# Fitting a minibinder to a DUF7674 family protein

How can a binder cover exposed aromatic and aliphatic side chains while also satisfying the charged groups beside them? That is the problem posed by this largely helical site on a DUF7674 family protein from Roseateles. All structures and outcomes here are computed predictions, and none has been measured.

Target sequence: MTLIELYNSLRERYPGISQKADGLHTRLWGPPEPDFAYVWFESLAIAINLEMAAEVDPATYKSLLNYLDGALAGGSTELRDCLDAGFMENLFWQIASVKARPYWEITPKRLREFHVAFHGRSPLA

Starting minibinder, 89 residues: MKRYKMAQFNYKIEDEEKKEELTKALEELVEEKNSEGHSIRASVLGDNADLRNPDGDYLLIFLLVDPDKSDDAEDVIDEIEEFIEEFLQ

Computed backbone of the complex, before any changes:
Amino acid sequence: MTLIELYNSLRERYPGISQKADGLHTRLWGPPEPDFAYVWFESLAIAINLEMAAEVDPATYKSLLNYLDGALAGGSTELRDCLDAGFMENLFWQIASVKARPYWEITPKRLREFHVAFHGRSPLA
Amino acid sequence: MKRYKMAQFNYKIEDEEKKEELTKALEELVEEKNSEGHSIRASVLGDNADLRNPDGDYLLIFLLVDPDKSDDAEDVIDEIEEFIEEFLQ
């Protein structure tokens, strides 16, 4: 799976959170475009962080996180780099541990490993 | 698909005049670097209209650098970070 294929499929499968990510992306960079798909994943992470801060039930996003993990198995290097440096580096940013915990507990192991490798700790420490 | 090198910096700055001065200085620096052949986009958010800055006391700085237009996009990002930090001293 390519990064652009993942980008397009997320927008189709998860239109609610994708529209929130689009709003955040648009404020920074203008309307989302395929050429900016890599950048859009930062905005997706921030959109989910805002859901955590608002204490939205993590079950709402469990299937999305599992879908991202599944995409790694057959994904390109670009897709892997984006989920590492674009998405997981930014997920949980500035989120209190008590609000992050329910989301961390349902985050797949491979994705958690990206986060810990970059930050040196989990978001619960 | 174009892969940009990305960076984000967050600075606690309660002085609105200083936020505005840094924003303007950063815009000028980016424009100068782009006139030299780089391709840098910067976005600066300093108000409380953004849910990422609900109290309005941070300046959020986002950079995109086209690695095809810079010999080393990471060095460009480091130069901009150093500029900001010197400005804030």

At the start, the binder's strands lie against target L28, W29, F36 and V39, while its loops form salt bridges with target R27 and D81. Each variant makes one swap in the incumbent, the best design so far, and is compared with it.

## 1. Q8R

Binder Q8, on the first strand, only grazes target W93. After Q8R, is the binder predicted to bind more or less avidly?

More avidly, and this variant becomes the incumbent. R8 rests against target N90 and W93 and hydrogen-bonds to N90 and the E89 backbone. Binder F62 also picks up target I46 and W93. Arginine's length and hydrogen-bond donors probably let it engage groups that glutamine misses.

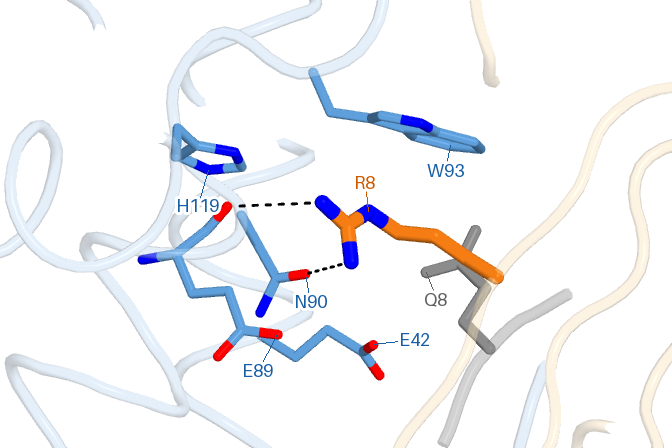
Q8R, with the old side chain in gray, the new one in orange, and target E42, E89, N90, W93 and H119 in blue. These views use one predicted model apiece and draw its polar contacts as dashes; some don't hold up in repeat predictions, and the text doesn't count them.

## 2. M6P

Binder M6, on the same strand, lies against target Y38, V39 and E42. What verdict describes the predicted effect of M6P on binding?

Decline, so the incumbent stays. P6 merely brushes target E42, and the binder loses the R3 salt bridge to target D81 and the R8 hydrogen bond to target E89. Proline lacks both methionine's reach and a backbone NH, so it likely costs packing and distorts the strand.

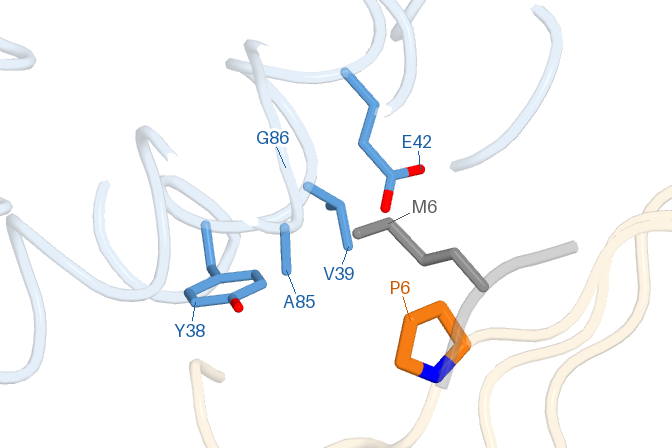
M6P with target Y38, V39, E42, A85 and G86.

## 3. R52V

Binder R52, in a loop, touches target A53 and Q94. What does R52V do to computed affinity?

It raises it, and the swap is kept. V52 settles against target L50, while binder R8 adds packing with target E89. A small nonpolar side chain plausibly suits the surface around this leucine better than a long charged one.

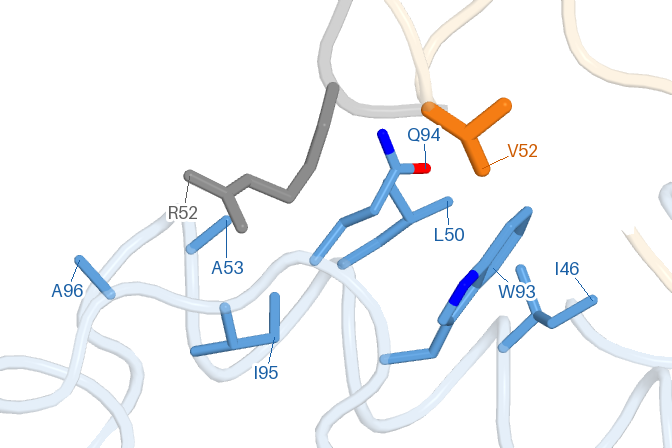
R52V with nearby target residues, including L50, A53, W93 and Q94.

## 4. M6P

With V52 in place, binder M6 contacts target Y38 and V39. Is the M6P variant modelled as a tighter or a looser binder than this incumbent?

Far looser, and methionine stays. Proline again only skims target E42, and binder R8 loses its packing and salt bridge with target E89. Both proline variants disturb R8, which suggests that position 6 helps align the strand.

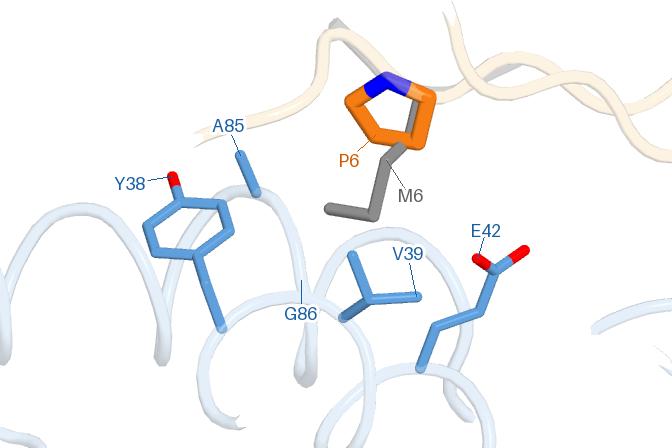
M6P in the V52 design, with target Y38, V39, E42, A85 and G86.

## 5. N10L

Binder N10, on the first strand, sits against target W93 and Q94. Where does N10L stand relative to the incumbent in predicted binding?

Ahead, so it takes over. L10 keeps the same partners, and leucine probably matches the tryptophan ring better than a polar amide does. Nearby, binder V52 moves from target L50 to W93 and Q94, binder L51 gains target L24, and binder F62 leaves W93.

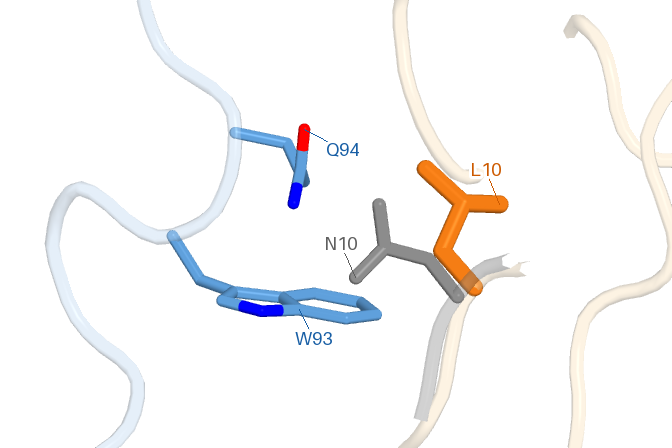
N10L beside target W93 and Q94.

## 6. Y4Q

Binder Y4, in the N-terminal loop, leans on target F36 and V39. Is Y4Q worth synthesizing if the goal is tighter binding?

Probably not, since predicted binding is about the same, and Y4 remains. Glutamine reaches the same residues. Binder K2 gains contact with target F36 and a backbone hydrogen bond to target D35, while binder V52 loses target Q94. An aromatic ring appears dispensable here.

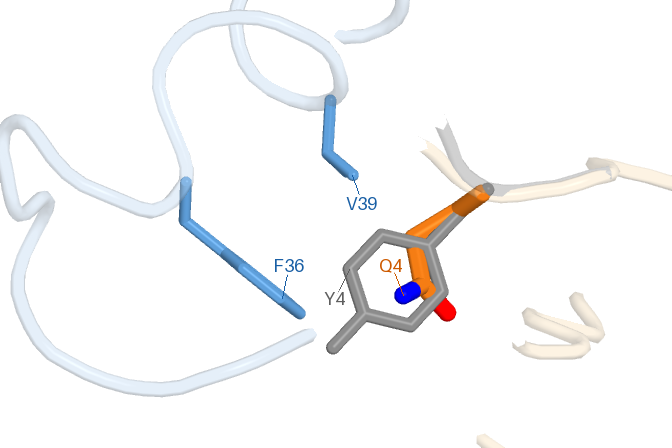
Y4Q beside target F36 and V39.

## 7. L63V

Binder L63, on the third strand, makes only glancing contact with target W29. After L63V, should we expect more or less avid binding?

Much less avid, by prediction, and the swap is dropped. V63 is just as marginal at W29, but binder V52 loses target W93 and binder F62 loses target E42. Direct contact does not explain so large a drop. Leucine may support the binder's own fold in a way that the shorter valine cannot.

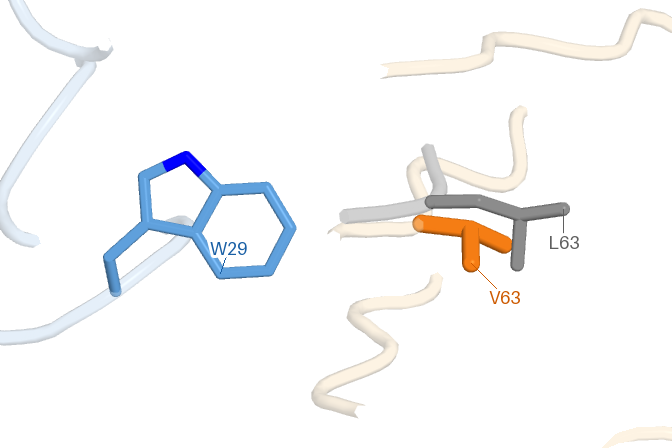
L63V with target W29.

## 8. V52D

Binder V52 now rests its side chain on target W93 and Q94. What is the computed consequence of V52D for binding?

Decline, and a large one, so valine stays. D52 finds no lasting partner on the target, and binder R3 loses contact with target E78. Valine has now outperformed residues of both charges, suggesting that this spot does not repay the cost of stripping water from a charged group.

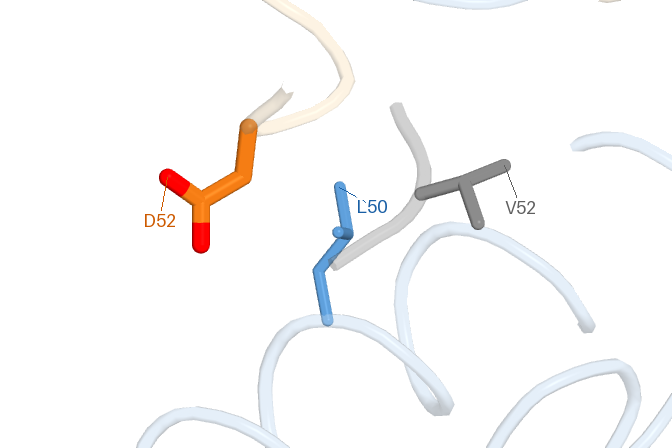
V52D with target L50, the old binder laid onto the new pose.

## 9. L63N

Binder L63 still scarcely reaches target W29. What does L63N do to predicted affinity?

It lowers it sharply, and leucine is retained. N63 does pack against W29, and binder I61 gains target L28 and W29, but binder R8 loses its hydrogen bond and salt bridge to target E89. As with valine, the likely cause is poorer packing within the binder, which could shift the whole binding face.

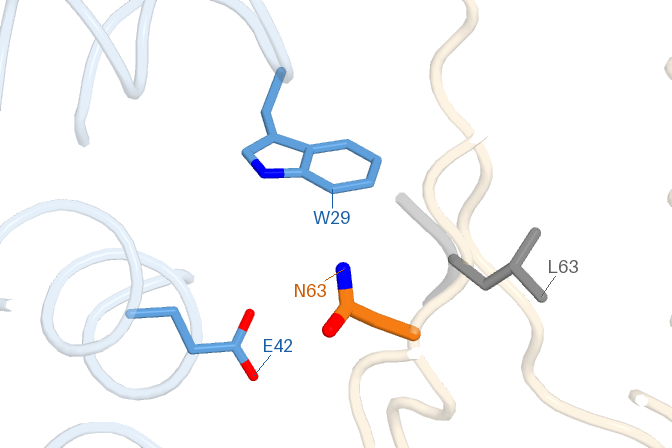
L63N with target W29 and E42.

## 10. L51P

Binder L51, in a loop, nestles against target L24 and R27. Is the L51P variant predicted to be tighter or looser than the incumbent?

Much looser, so it is set aside. P51 has only a faint contact with target L50, while binder V52 loses target W93 and binder R3 loses target E78. Proline probably removes a hydrophobic anchor and bends the loop as well.

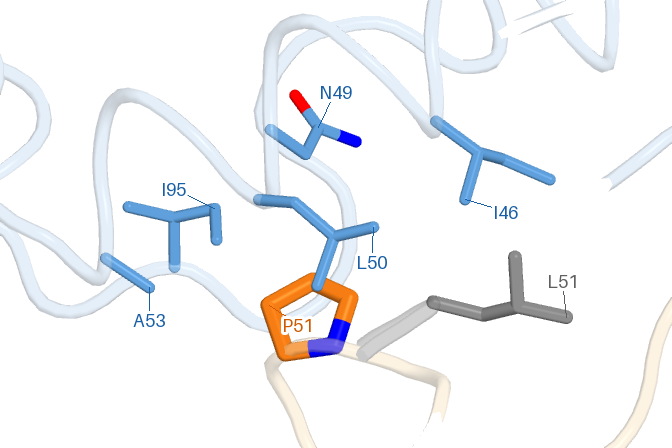
L51P with target I46, N49, L50, A53 and I95, the old binder laid onto the new pose.

## 11. L64E

Binder L64, on the third strand, contacts target W29 and V39. Where does L64E place against the incumbent in modelled binding?

Far behind, and the incumbent holds. The variant cannot be placed on the target with confidence, so its contacts are unknown. Burying a carboxylate against tryptophan and valine would presumably be costly.

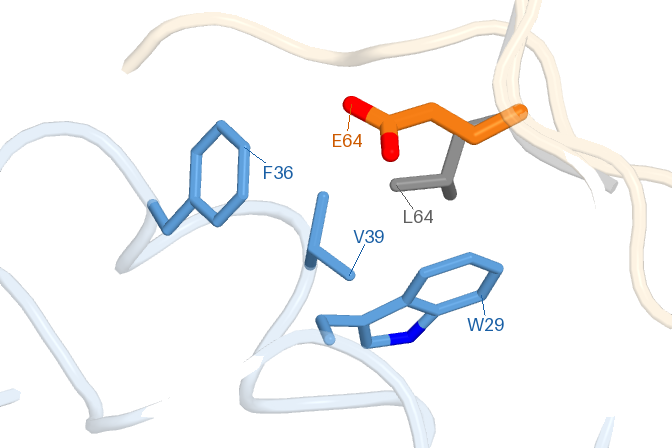
L64E with target W29, F36 and V39, the variant laid onto the earlier design's pose.

## 12. P54K

Binder P54, in a loop, has no consistent contact with the target. Would P54K be worth making for tighter binding?

Likely so, as it is predicted to bind better, and it becomes the incumbent. K54 reaches target Q94, and binder M1 gains a backbone hydrogen bond to target E78, although binder V52 lets go of target W93 and Q94. The benefit could come from the new contacts or from freeing the loop of proline's constraint.

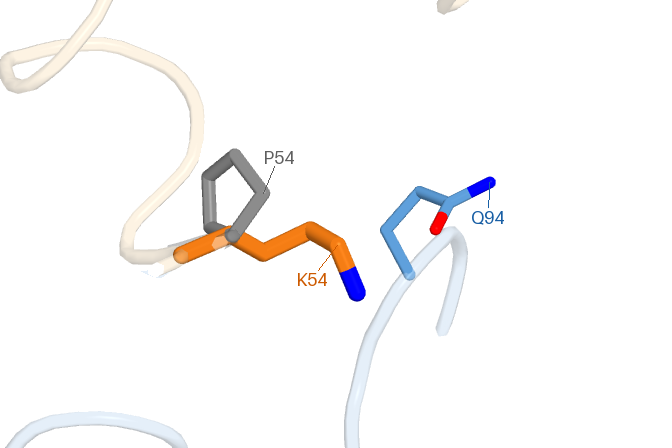
P54K beside target Q94.

## 13. F62L

Binder F62, on the third strand, spans target L28, W29, E42 and I46. After F62L, is modelled binding more or less avid?

Less avid, so phenylalanine stays. L62 keeps target L28 and W29 but falls short of E42 and I46, and the backbone hydrogen bonds from binder M1 and D47 to the target disappear. The broad ring apparently bridges this patch better than leucine can.

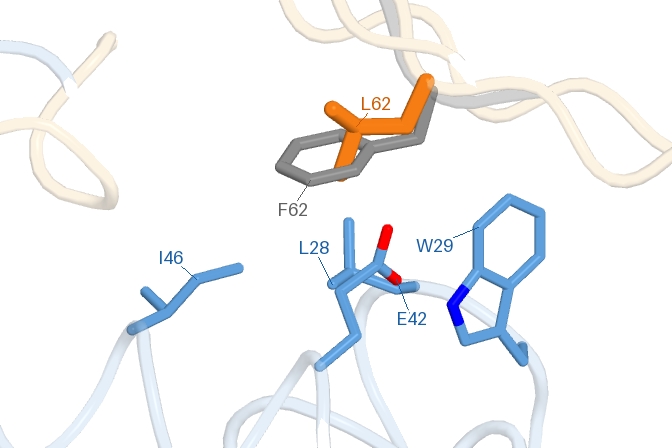
F62L with target L28, W29, E42 and I46.

## 14. N53D

Binder N53, in a loop, touches target A53. Which verdict sums up the predicted change in binding with N53D?

None, or close to it, and N53 remains. D53 keeps the A53 contact and adds a salt bridge to target K99. The ion pair may be exposed to water, where it would add little.

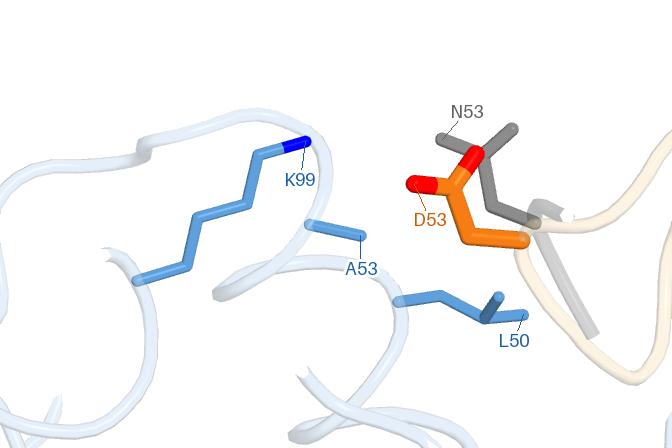
N53D with target L50, A53 and K99.

## 15. K2N

Binder K2, in the N-terminal loop, lightly brushes target Y38. How does K2N affect expected affinity?

It lowers it, and lysine is kept. N2 only grazes target Y38 and E78, and binder M6 loses target V39. These contacts explain little, though lysine's charge may be useful near the acidic target residues E78 and D81.

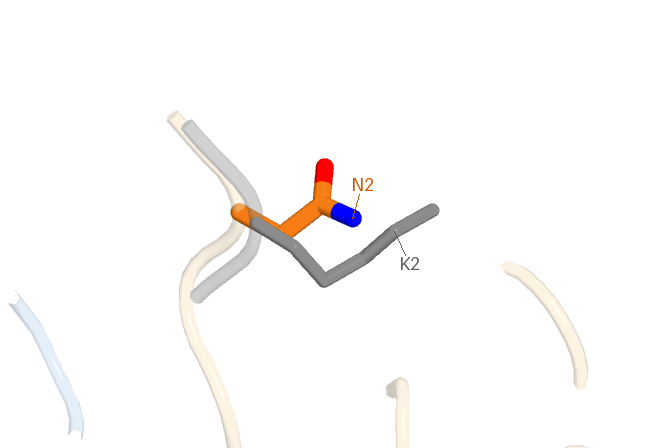
K2N, with no target residue close enough to be drawn.

## 16. K54Y

Binder K54 lies against target Q94. Is the K54Y variant computed to be a tighter or a looser binder?

Neither, as it roughly matches the incumbent, which stays. Y54 makes no persistent target contact. Elsewhere, binder R8 gains a salt bridge to target E42, and binder L51 trades target R27 for L28 and I46. Since tyrosine does about as well without touching Q94, the earlier gain may owe more to removing proline than to adding lysine.

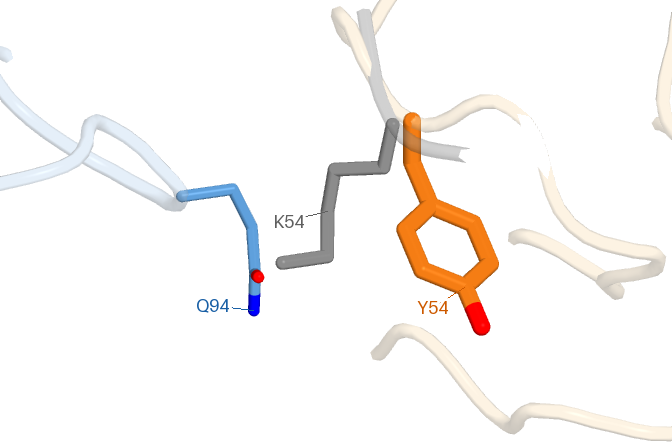
K54Y with target Q94.

## 17. R8H

Binder R8 lies along target E89, N90 and W93, with a salt bridge to E89 and a hydrogen bond to N90. Where does R8H stand against the incumbent in predicted binding?

Behind, so arginine stays. H8 preserves the N90 and W93 interactions but loses those with E89, and binder M1 loses its hydrogen bond to target E78. Histidine is shorter and mostly neutral, so, like glutamine, it probably lacks the reach and charge to engage E89.

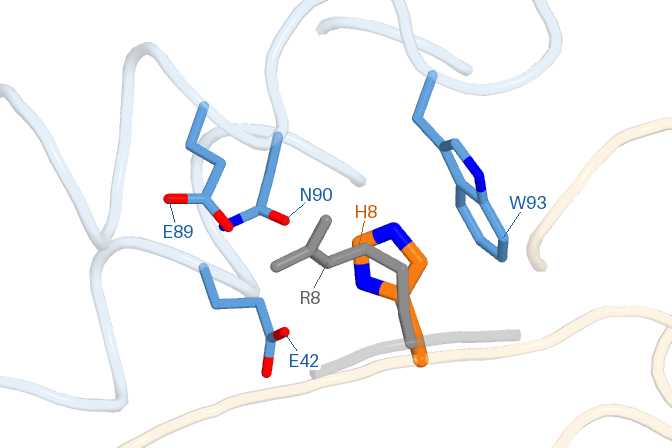
R8H with target E42, E89, N90 and W93.

## What does this target want from a binder?

The best design overall is Q8R+N10L+R52V+P54K. It is predicted to bind far better than the start, and its interface is modelled with confidence.

Final sequence: MKRYKMARFLYKIEDEEKKEELTKALEELVEEKNSEGHSIRASVLGDNADLVNKDGDYLLIFLLVDPDKSDDAEDVIDEIEEFIEEFLQ

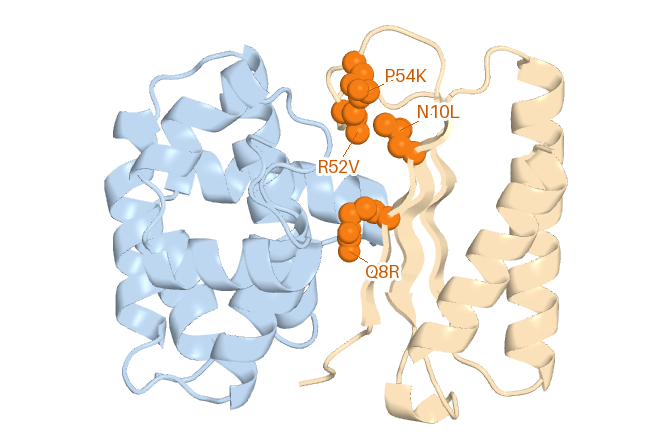
The whole final complex, with the target in pale blue, the binder in pale orange, and side chains that differ from the start as orange spheres.

The predictions favor a hydrophobic center, with binder M6 on target Y38 and V39, binder F62 across target L28, W29, E42 and I46, and binder L64 on target W29, F36 and V39. Leucines extend this surface, with binder L10 at target W93 and binder L51 at target L24.

Around that center, the modelled interface pairs opposite charges. A long, positive side chain at binder position 8 engages target E89 and N90. Binder R3 meets target D81 and binder D50 meets target R27, though no swap tests either pair.

The predictions also favor a small nonpolar residue at binder position 52, leucine at 63 and lysine at 2, despite their limited direct contact in the final design. There is more freedom at positions 4, 53 and 54, which accept glutamine, aspartate and tyrosine, respectively. The choices to avoid, by these predictions, are proline at 6, 51 or 54, charge at 52, glutamate at 64, and smaller side chains at 8, 62 or 63.